# A nanobody against a HigA2-like helix-turn-helix protein

How can a binder grip a helix that displays opposite charges, a polar amide and small alanines side by side? Charged and polar groups need partners to make up for the water they lose, while alanines offer little surface to bury. This is the problem posed by a site on a HigA2-like helix-turn-helix domain-containing protein, explored here through a ranked series of nanobody variants.

Target sequence: MASAVKKLKCGTSMERALNKRAADKVCDGVKKRLRNAIVAEIADKGYTNSEVCSMTCVPSSRVRELKEKQGDGFQLETLLRMAITLKLDVEMVAFWNHDVIKARVKIS

Starting nanobody: QLQLVESGGGLVQAGGSMRLSCAASRNINDYRMGWHRQAPGKQRELVAKISGGTTYYADSVKGRFTISRDNTKNTVYLQMNSLKVEDTAVYYCAALDLSTYDFYWGQGTQVTVSS

Computed backbone of the complex, before any changes:
Amino acid sequence: MASAVKKLKCGTSMERALNKRAADKVCDGVKKRLRNAIVAEIADKGYTNSEVCSMTCVPSSRVRELKEKQGDGFQLETLLRMAITLKLDVEMVAFWNHDVIKARVKIS
Amino acid sequence: QLQLVESGGGLVQAGGSMRLSCAASRNINDYRMGWHRQAPGKQRELVAKISGGTTYYADSVKGRFTISRDNTKNTVYLQMNSLKVEDTAVYYCAALDLSTYDFYWGQGTQVTVSS
């Protein structure tokens, strides 16, 4: 495919790196909001790490890590499963506002 | 960073009343404000919360406790009436940022209800 060759060489690798960095930053923000909301629900209900483990199937030591760190050790899928098993309603929207990617997260 | 400072705790006899205050370091309009308590040997539990005029109370305090806020003073209150010995605990002010879900705690104020 001839149309791909020139674009890949000039500016394309920088554009891909910038796009990935922007997407990663948005994803990190969504993960942080999910983590914070999960921790707040645990605080509201007074759950022990053991009780959270029983409800979410996440080991108690990992629950402790969640509470103690704003931490990079949790994948988005894991955080979403935790929110669901703790019966939080989660709405996530990713959208472009002009050429800036943004995300909105509502958890209730 | 939001800072929260509780005041108003102390010793009170059963059946008495007490009002706790929590002063916030900035505007609290976009926060869910709340009170939690922790009795000796027990886990911290939600007592009351307020967001946008909507309130919630734990069953153990319904009808006896009232949460309110004064946005002009960036202050939230917990009015506690008909106090019982089992209400003895450290009471913590809490704030949840409704956009980031960052959660902030005060340092706590002791409430002791004697029989």
């Amino acid at each position: 495919m001839a149309s791909a060759v020139k674009k890949l060489k000039c500016g394309t690798s920088m554009e891909r790196a910038l796009n990935k960095r922007a997407a990663d930053k948005v994803c990190d923000g969504v993960k942080k909001r999910l983590r914070n909301a999960i921790v707040a629900e645990i605080a509201d209900k007074g759950y022990t790490n053991s009780e959270v483990c029983s409800m979410t199937c996440v080991p108690s030591s990992r629950v402790r890590e969640l509470k103690e760190k704003q931490g990079d050790g949790f994948q988005l899928e894991t955080l979403l499963r935790m929110a669901i098993t703790l019966k939080l309603d989660v709405e996530m929207v990713a959208f472009w506002n002009h050429d800036v990617i943004k995300a909105r997260v509502k958890i209730s | 960073q939001l800072q929260l400072v509780e005041s108003g705790g102390g010793l009170v006899q059963a059946g008495g009343s007490m009002r706790l205050s929590c002063a916030a370091s900035r505007n609290i309009n976009d926060y869910r404000m709340g009170w939690h308590r922790q009795a000796p040997g027990k886990q911290r539990e939600l007592v009351a919360k307020i967001s946008g005029g909507t309130t919630y109370y734990a069953d153990s305090v319904k009808g006896r406790f009232t949460i309110s806020r004064d946005n002009t003073k960036n202050t939230v209150y917990l009015q506690m009436n008909s106090l019982k010995v089992e209400d003895t605990a450290v009471y913590y002010c809490a704030a949840l940022d409704l956009s980031t879900y960052d959660f902030y705690w005060g340092q706590g104020t002791q409430v002791t209800v004697s029989s």

All structures and binding outcomes here are computed, not measured. Numbering is sequential along each chain and follows no antibody scheme.

At the start, binder R32 in CDR1 and K49 in CDR2 form salt bridges with target D44, which framework L46 also touches. In CDR3, S99 and T100 make backbone hydrogen bonds to target R33 and N36, respectively. Binder Y101 lies between the target helix and a strand, D102 hydrogen-bonds to target N36, and F103 rests on target A40. Each trial makes one mutation in the running best, initially this design.

## CDR3 along the target helix

Trial 1. Could T100Y give the binder a tighter hold on the target?

Result: No, the predicted hold is looser. Binder T100 makes a backbone hydrogen bond to target N36, but the tyrosine variant cannot be placed reliably. The large ring may fit poorly in this part of the loop.

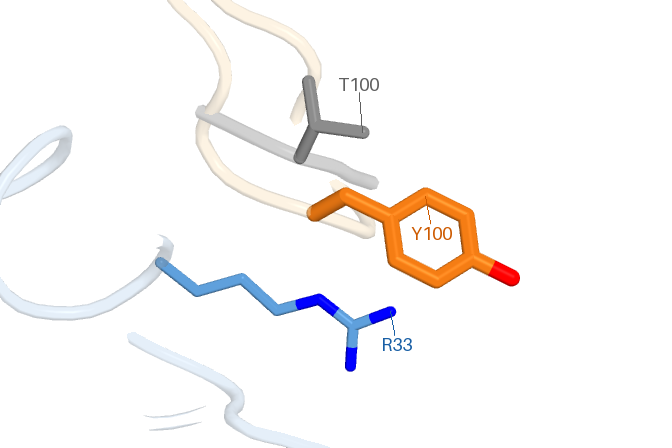
T100Y near target R33, with the old side chain gray, the new one orange and target residues blue. These views use one predicted model apiece and draw its polar contacts as dashes; some don't hold up in repeat predictions, and the text doesn't count them.

Trial 2. True or false: S99D makes the nanobody a weaker binder.

Result: False, it is predicted to bind more strongly. Aspartate keeps serine's backbone hydrogen bond to target R33 and adds a salt bridge with the same arginine. That charge pairing probably explains the gain, and S99D joins the running best.

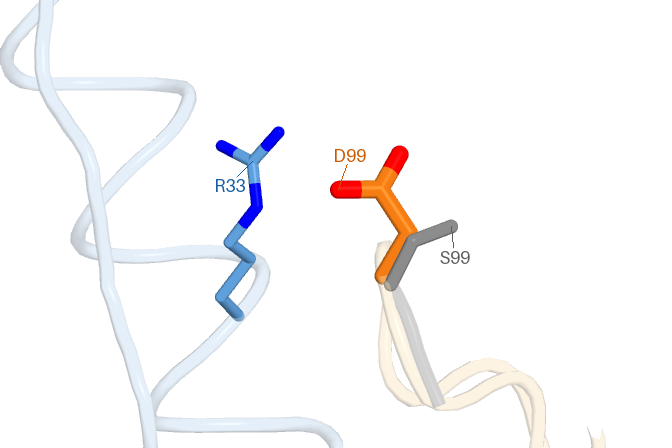
S99D beside target R33.

Trial 3. Will the target be bound less tightly after Y101R?

Result: Yes, less tightly, by prediction. Binder Y101 nestles against target R33, N36, A37 and I107 and hydrogen-bonds to the I107 backbone. The arginine variant has no dependable placement, though a flexible positive side chain near target R33 seems a poor substitute for a ring.

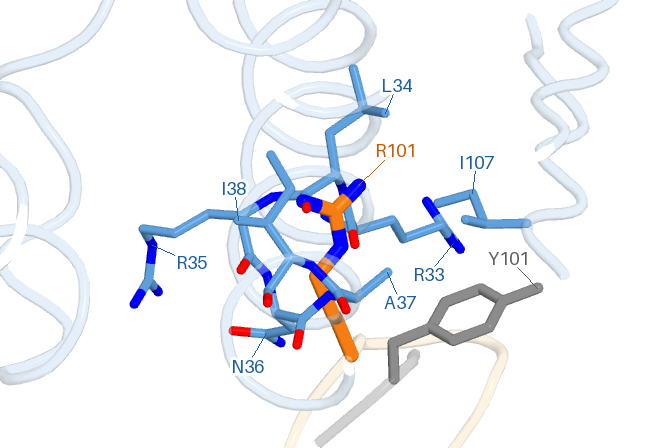
Y101R laid onto the earlier design's pose, with target R33 through I38 and I107.

Trial 4. Could D99P tighten the binder's hold?

Result: No, the modelled hold is far looser. Proline cannot form aspartate's salt bridge with target R33, and the variant's position is uncertain. Its rigid ring may also distort the backbone through which both serine and aspartate bond to that arginine.

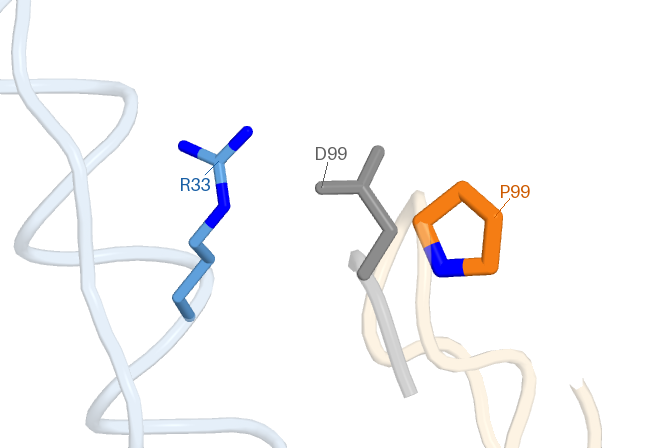
D99P laid onto the earlier design's pose, beside target R33.

## CDR2 and CDR3 across the site

Trial 5. True or false: K49P weakens binding to the target.

Result: True, computed binding is far weaker. The mutation removes the CDR2 charge that pairs with target D44, and no trustworthy complex emerges. Proline could also strain the local backbone.

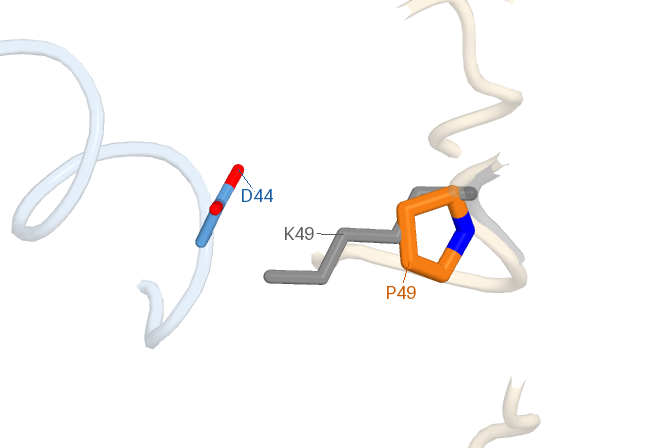
K49P laid onto the earlier design's pose, beside target D44.

Trial 6. Will the target be held less tightly after Y101T?

Result: Yes, it is expected to be held far less tightly. The new contacts are uncertain, but threonine is probably too short to span from the target helix to the I107 backbone as tyrosine does.

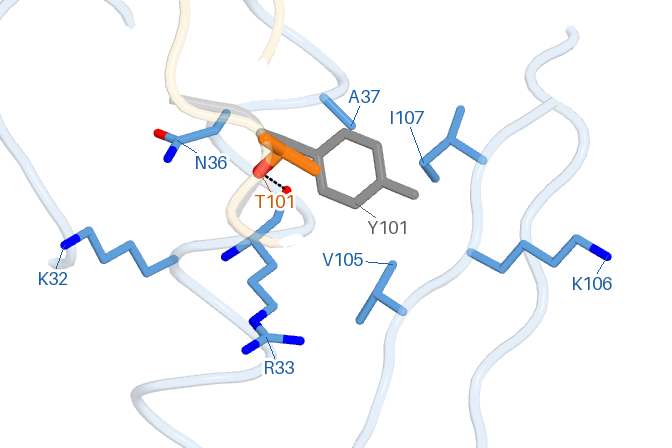
Y101T among target K32, R33, N36, A37 and V105 through I107.

Trial 7. Could K49I give the binder a firmer grip?

Result: No, the predicted grip is much looser. Isoleucine cannot replace lysine's salt bridge to target D44, and the binding arrangement is unresolved. Because it lacks proline's backbone restriction yet also fares badly, the lost charge is a plausible common cause.

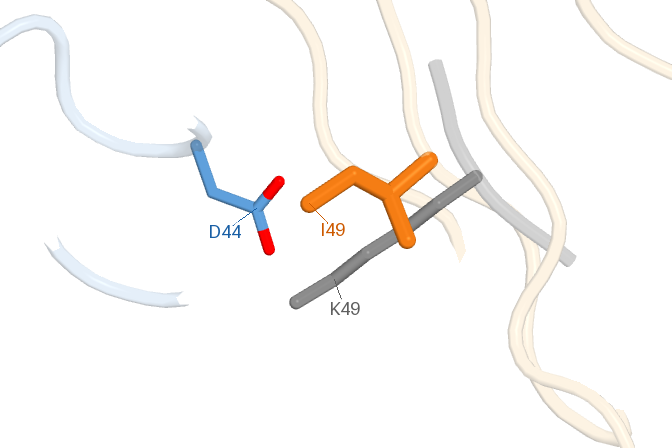
K49I beside target D44.

Trial 8. True or false: Y101N makes the nanobody a weaker binder.

Result: True, it is weaker as modelled. The variant cannot be positioned with confidence. Asparagine can form hydrogen bonds, but it likely lacks the reach and broad surface that tyrosine presents to target R33, N36, A37 and I107.

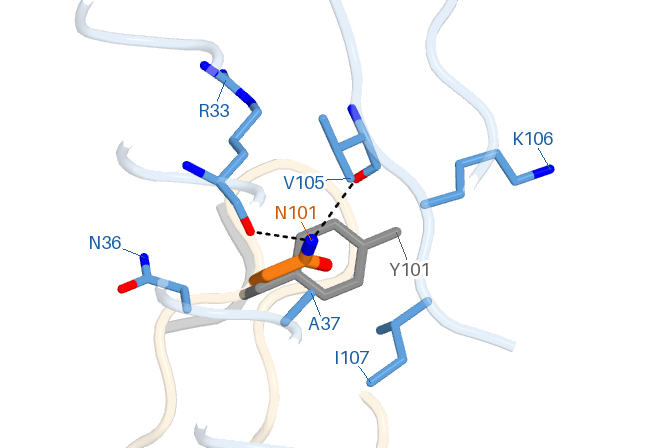
Y101N among target R33, N36, A37 and V105 through I107.

## CDR3 around target N36 and A40

Trial 9. Will the target be bound less tightly after F103L?

Result: No, it is predicted to be bound far more tightly. Leucine rests against target A40 as phenylalanine does, while a hydrogen bond from binder H36 to target D44 disappears. These contacts do not explain the gain, although a smaller side chain may sit more easily against the helix. F103L joins S99D in the running best.

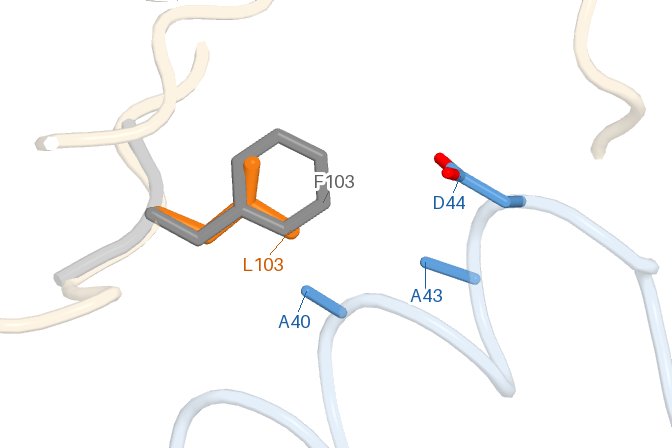
F103L near target A40, A43 and D44.

Trial 10. Could Y101H give the binder a tighter hold?

Result: No, the computed hold is looser. Histidine touches target N36, A37, V105 and I107, but its hydrogen bond goes to the backbone of R33 instead of I107. The shorter ring may anchor the strand less well.

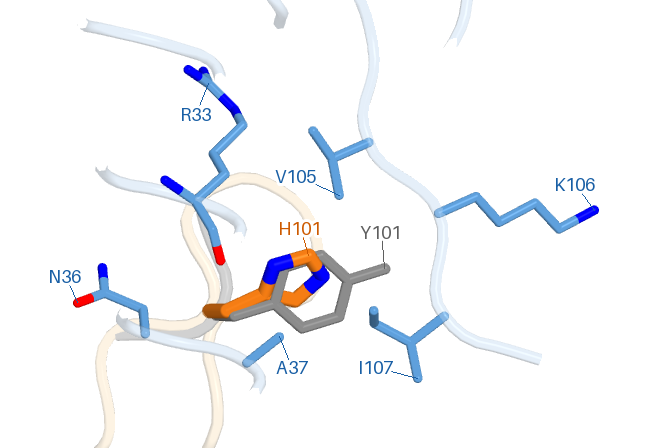
Y101H among target R33, N36, A37 and V105 through I107.

Trial 11. True or false: D102L weakens the binder.

Result: False, predicted binding is stronger. Aspartate's hydrogen bond to target N36 gives way to leucine packing against that residue. Binder Y101 also gains contact with target K106, while binder L96 loses contact with target A40. Leucine may help because it is cheaper to remove from water than a carboxylate. D102L is carried forward with S99D and F103L.

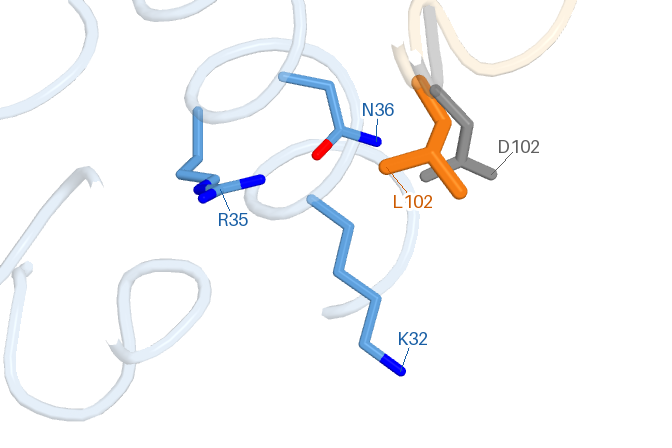
D102L near target K32, R35 and N36.

Trial 12. Will the target be held less tightly after L103I?

Result: No, about equally tightly in the prediction. Isoleucine loses leucine's contact with target A40 and finds no lasting replacement, while binder H36 regains its hydrogen bond to target D44. These changes may offset each other, or the A40 contact may matter little. The running best keeps L103.

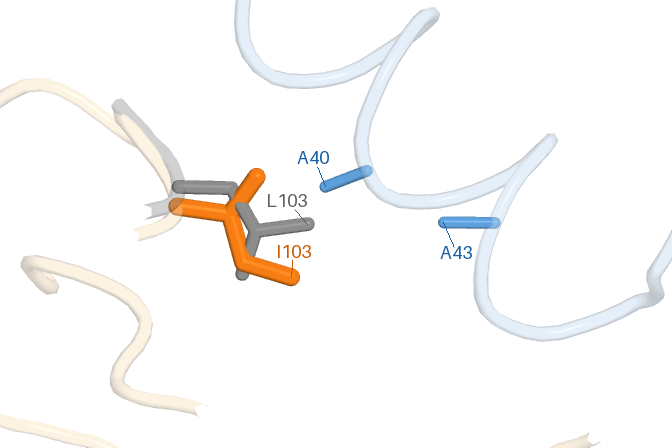
L103I near target A40 and A43.

## Between the target helix and strand

Trial 13. Could Y101N tighten the hold now that the binder carries L102 and L103?

Result: No, the expected hold is far looser. Asparagine touches target N36 and A37 but gives up tyrosine's contacts with R33, K106 and I107, including the hydrogen bond. A new contact between binder L96 and target I107 apparently cannot compensate.

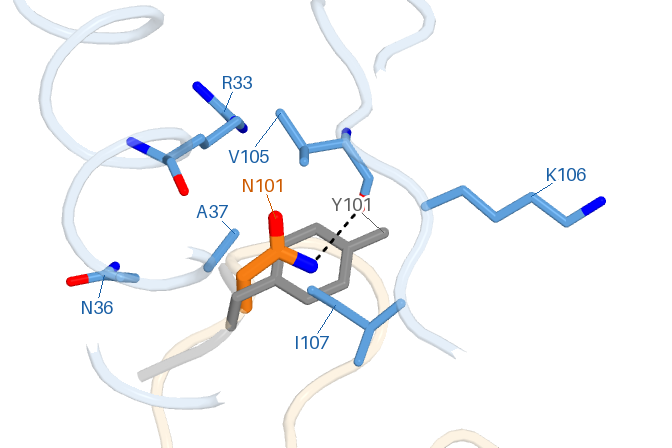
Y101N with target R33, N36, A37 and V105 through I107.

Trial 14. True or false: Y101V makes the nanobody a weaker binder.

Result: True, it is modelled as far weaker. Valine still meets target R33, N36, A37 and I107, and binder L46 gains a backbone-to-backbone hydrogen bond with target D44. However, the contact with target K106 and the bond to I107 vanish, suggesting that a small nonpolar group is not enough.

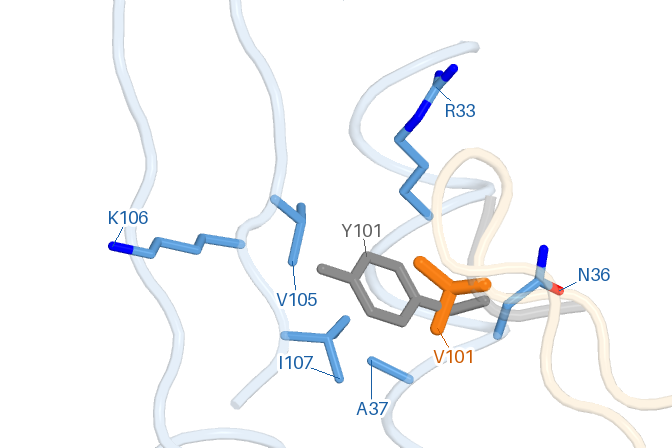
Y101V with target R33, N36, A37 and V105 through I107.

Trial 15. Will the target be bound less tightly after Y101H, now with binder L102 next door?

Result: Yes, far less tightly, as computed. Histidine keeps contact with target N36, A37 and I107 but loses R33, K106 and the hydrogen bond to I107. An aromatic ring alone does not seem to replace tyrosine.

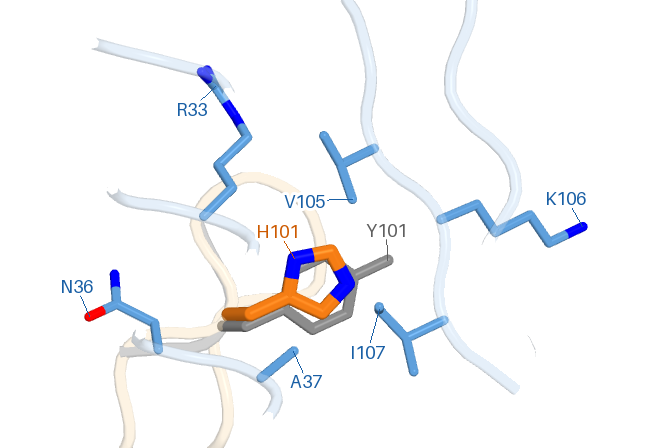
Y101H with target R33, N36, A37 and V105 through I107.

Trial 16. Could Y101S give the binder a firmer grip?

Result: No, a far looser grip is predicted. No reliable arrangement emerges for this variant. Serine has a hydroxyl, as tyrosine does, but probably holds it too close to the loop to reach target I107.

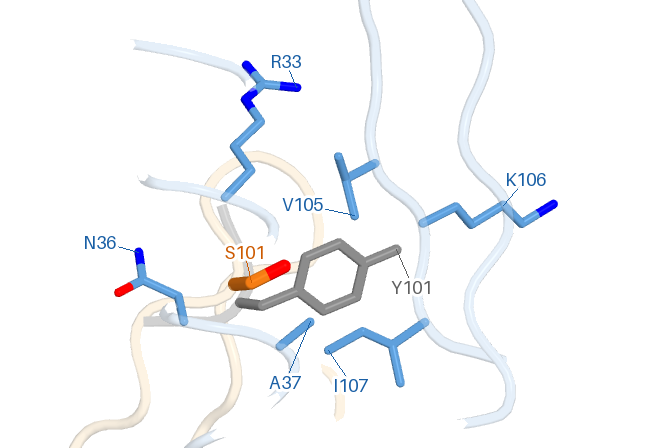
Y101S with target R33, N36, A37 and V105 through I107.

Trial 17. True or false: Y101G weakens binding to the target.

Result: True, predicted binding is far weaker. Where tyrosine spans helix and strand, glycine only grazes target N36, and the binder sits differently on the target. Removing the side chain likely takes away an anchor and makes the loop more flexible.

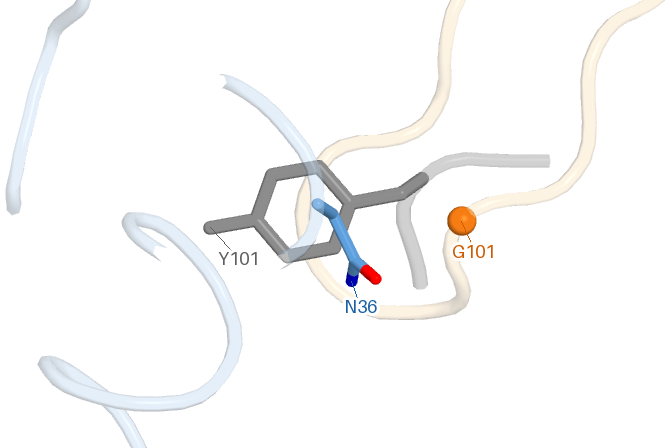
Y101G near target N36, with the old binder laid onto the new pose.

## The interface as a whole

The best design overall comes from trial 11 and combines S99D, D102L and F103L. It ranks far above the start in predicted binding, and its interface is modelled with confidence. Alongside the CDR contacts, framework Q43 touches target T48 and framework L46 touches target D44.

Final nanobody: QLQLVESGGGLVQAGGSMRLSCAASRNINDYRMGWHRQAPGKQRELVAKISGGTTYYADSVKGRFTISRDNTKNTVYLQMNSLKVEDTAVYYCAALDLDTYLLYWGQGTQVTVSS

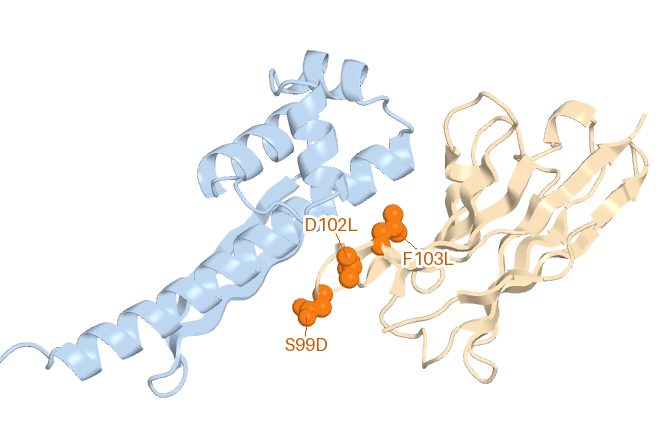
The whole final complex, with the target pale blue, the binder pale orange and the side chains that differ from the start as orange spheres.

The predictions favor complementary charges at both ends of the site: aspartate at binder position 99 for target R33, and lysine at 49 for target D44. Binder R32 also pairs with that target aspartate, though no trial tests it. They favor tyrosine at binder position 101 over every replacement tried, probably because it both covers the helix and hydrogen-bonds to the strand. Beside it they favor aliphatic side chains, with leucine at 102 against target N36 and either leucine or isoleucine at 103 near target A40.

In the binder, they disfavor proline at 99, proline or isoleucine at 49, tyrosine in place of T100, phenylalanine at 103, and any of the tested exchanges of Y101 for a smaller or positively charged residue.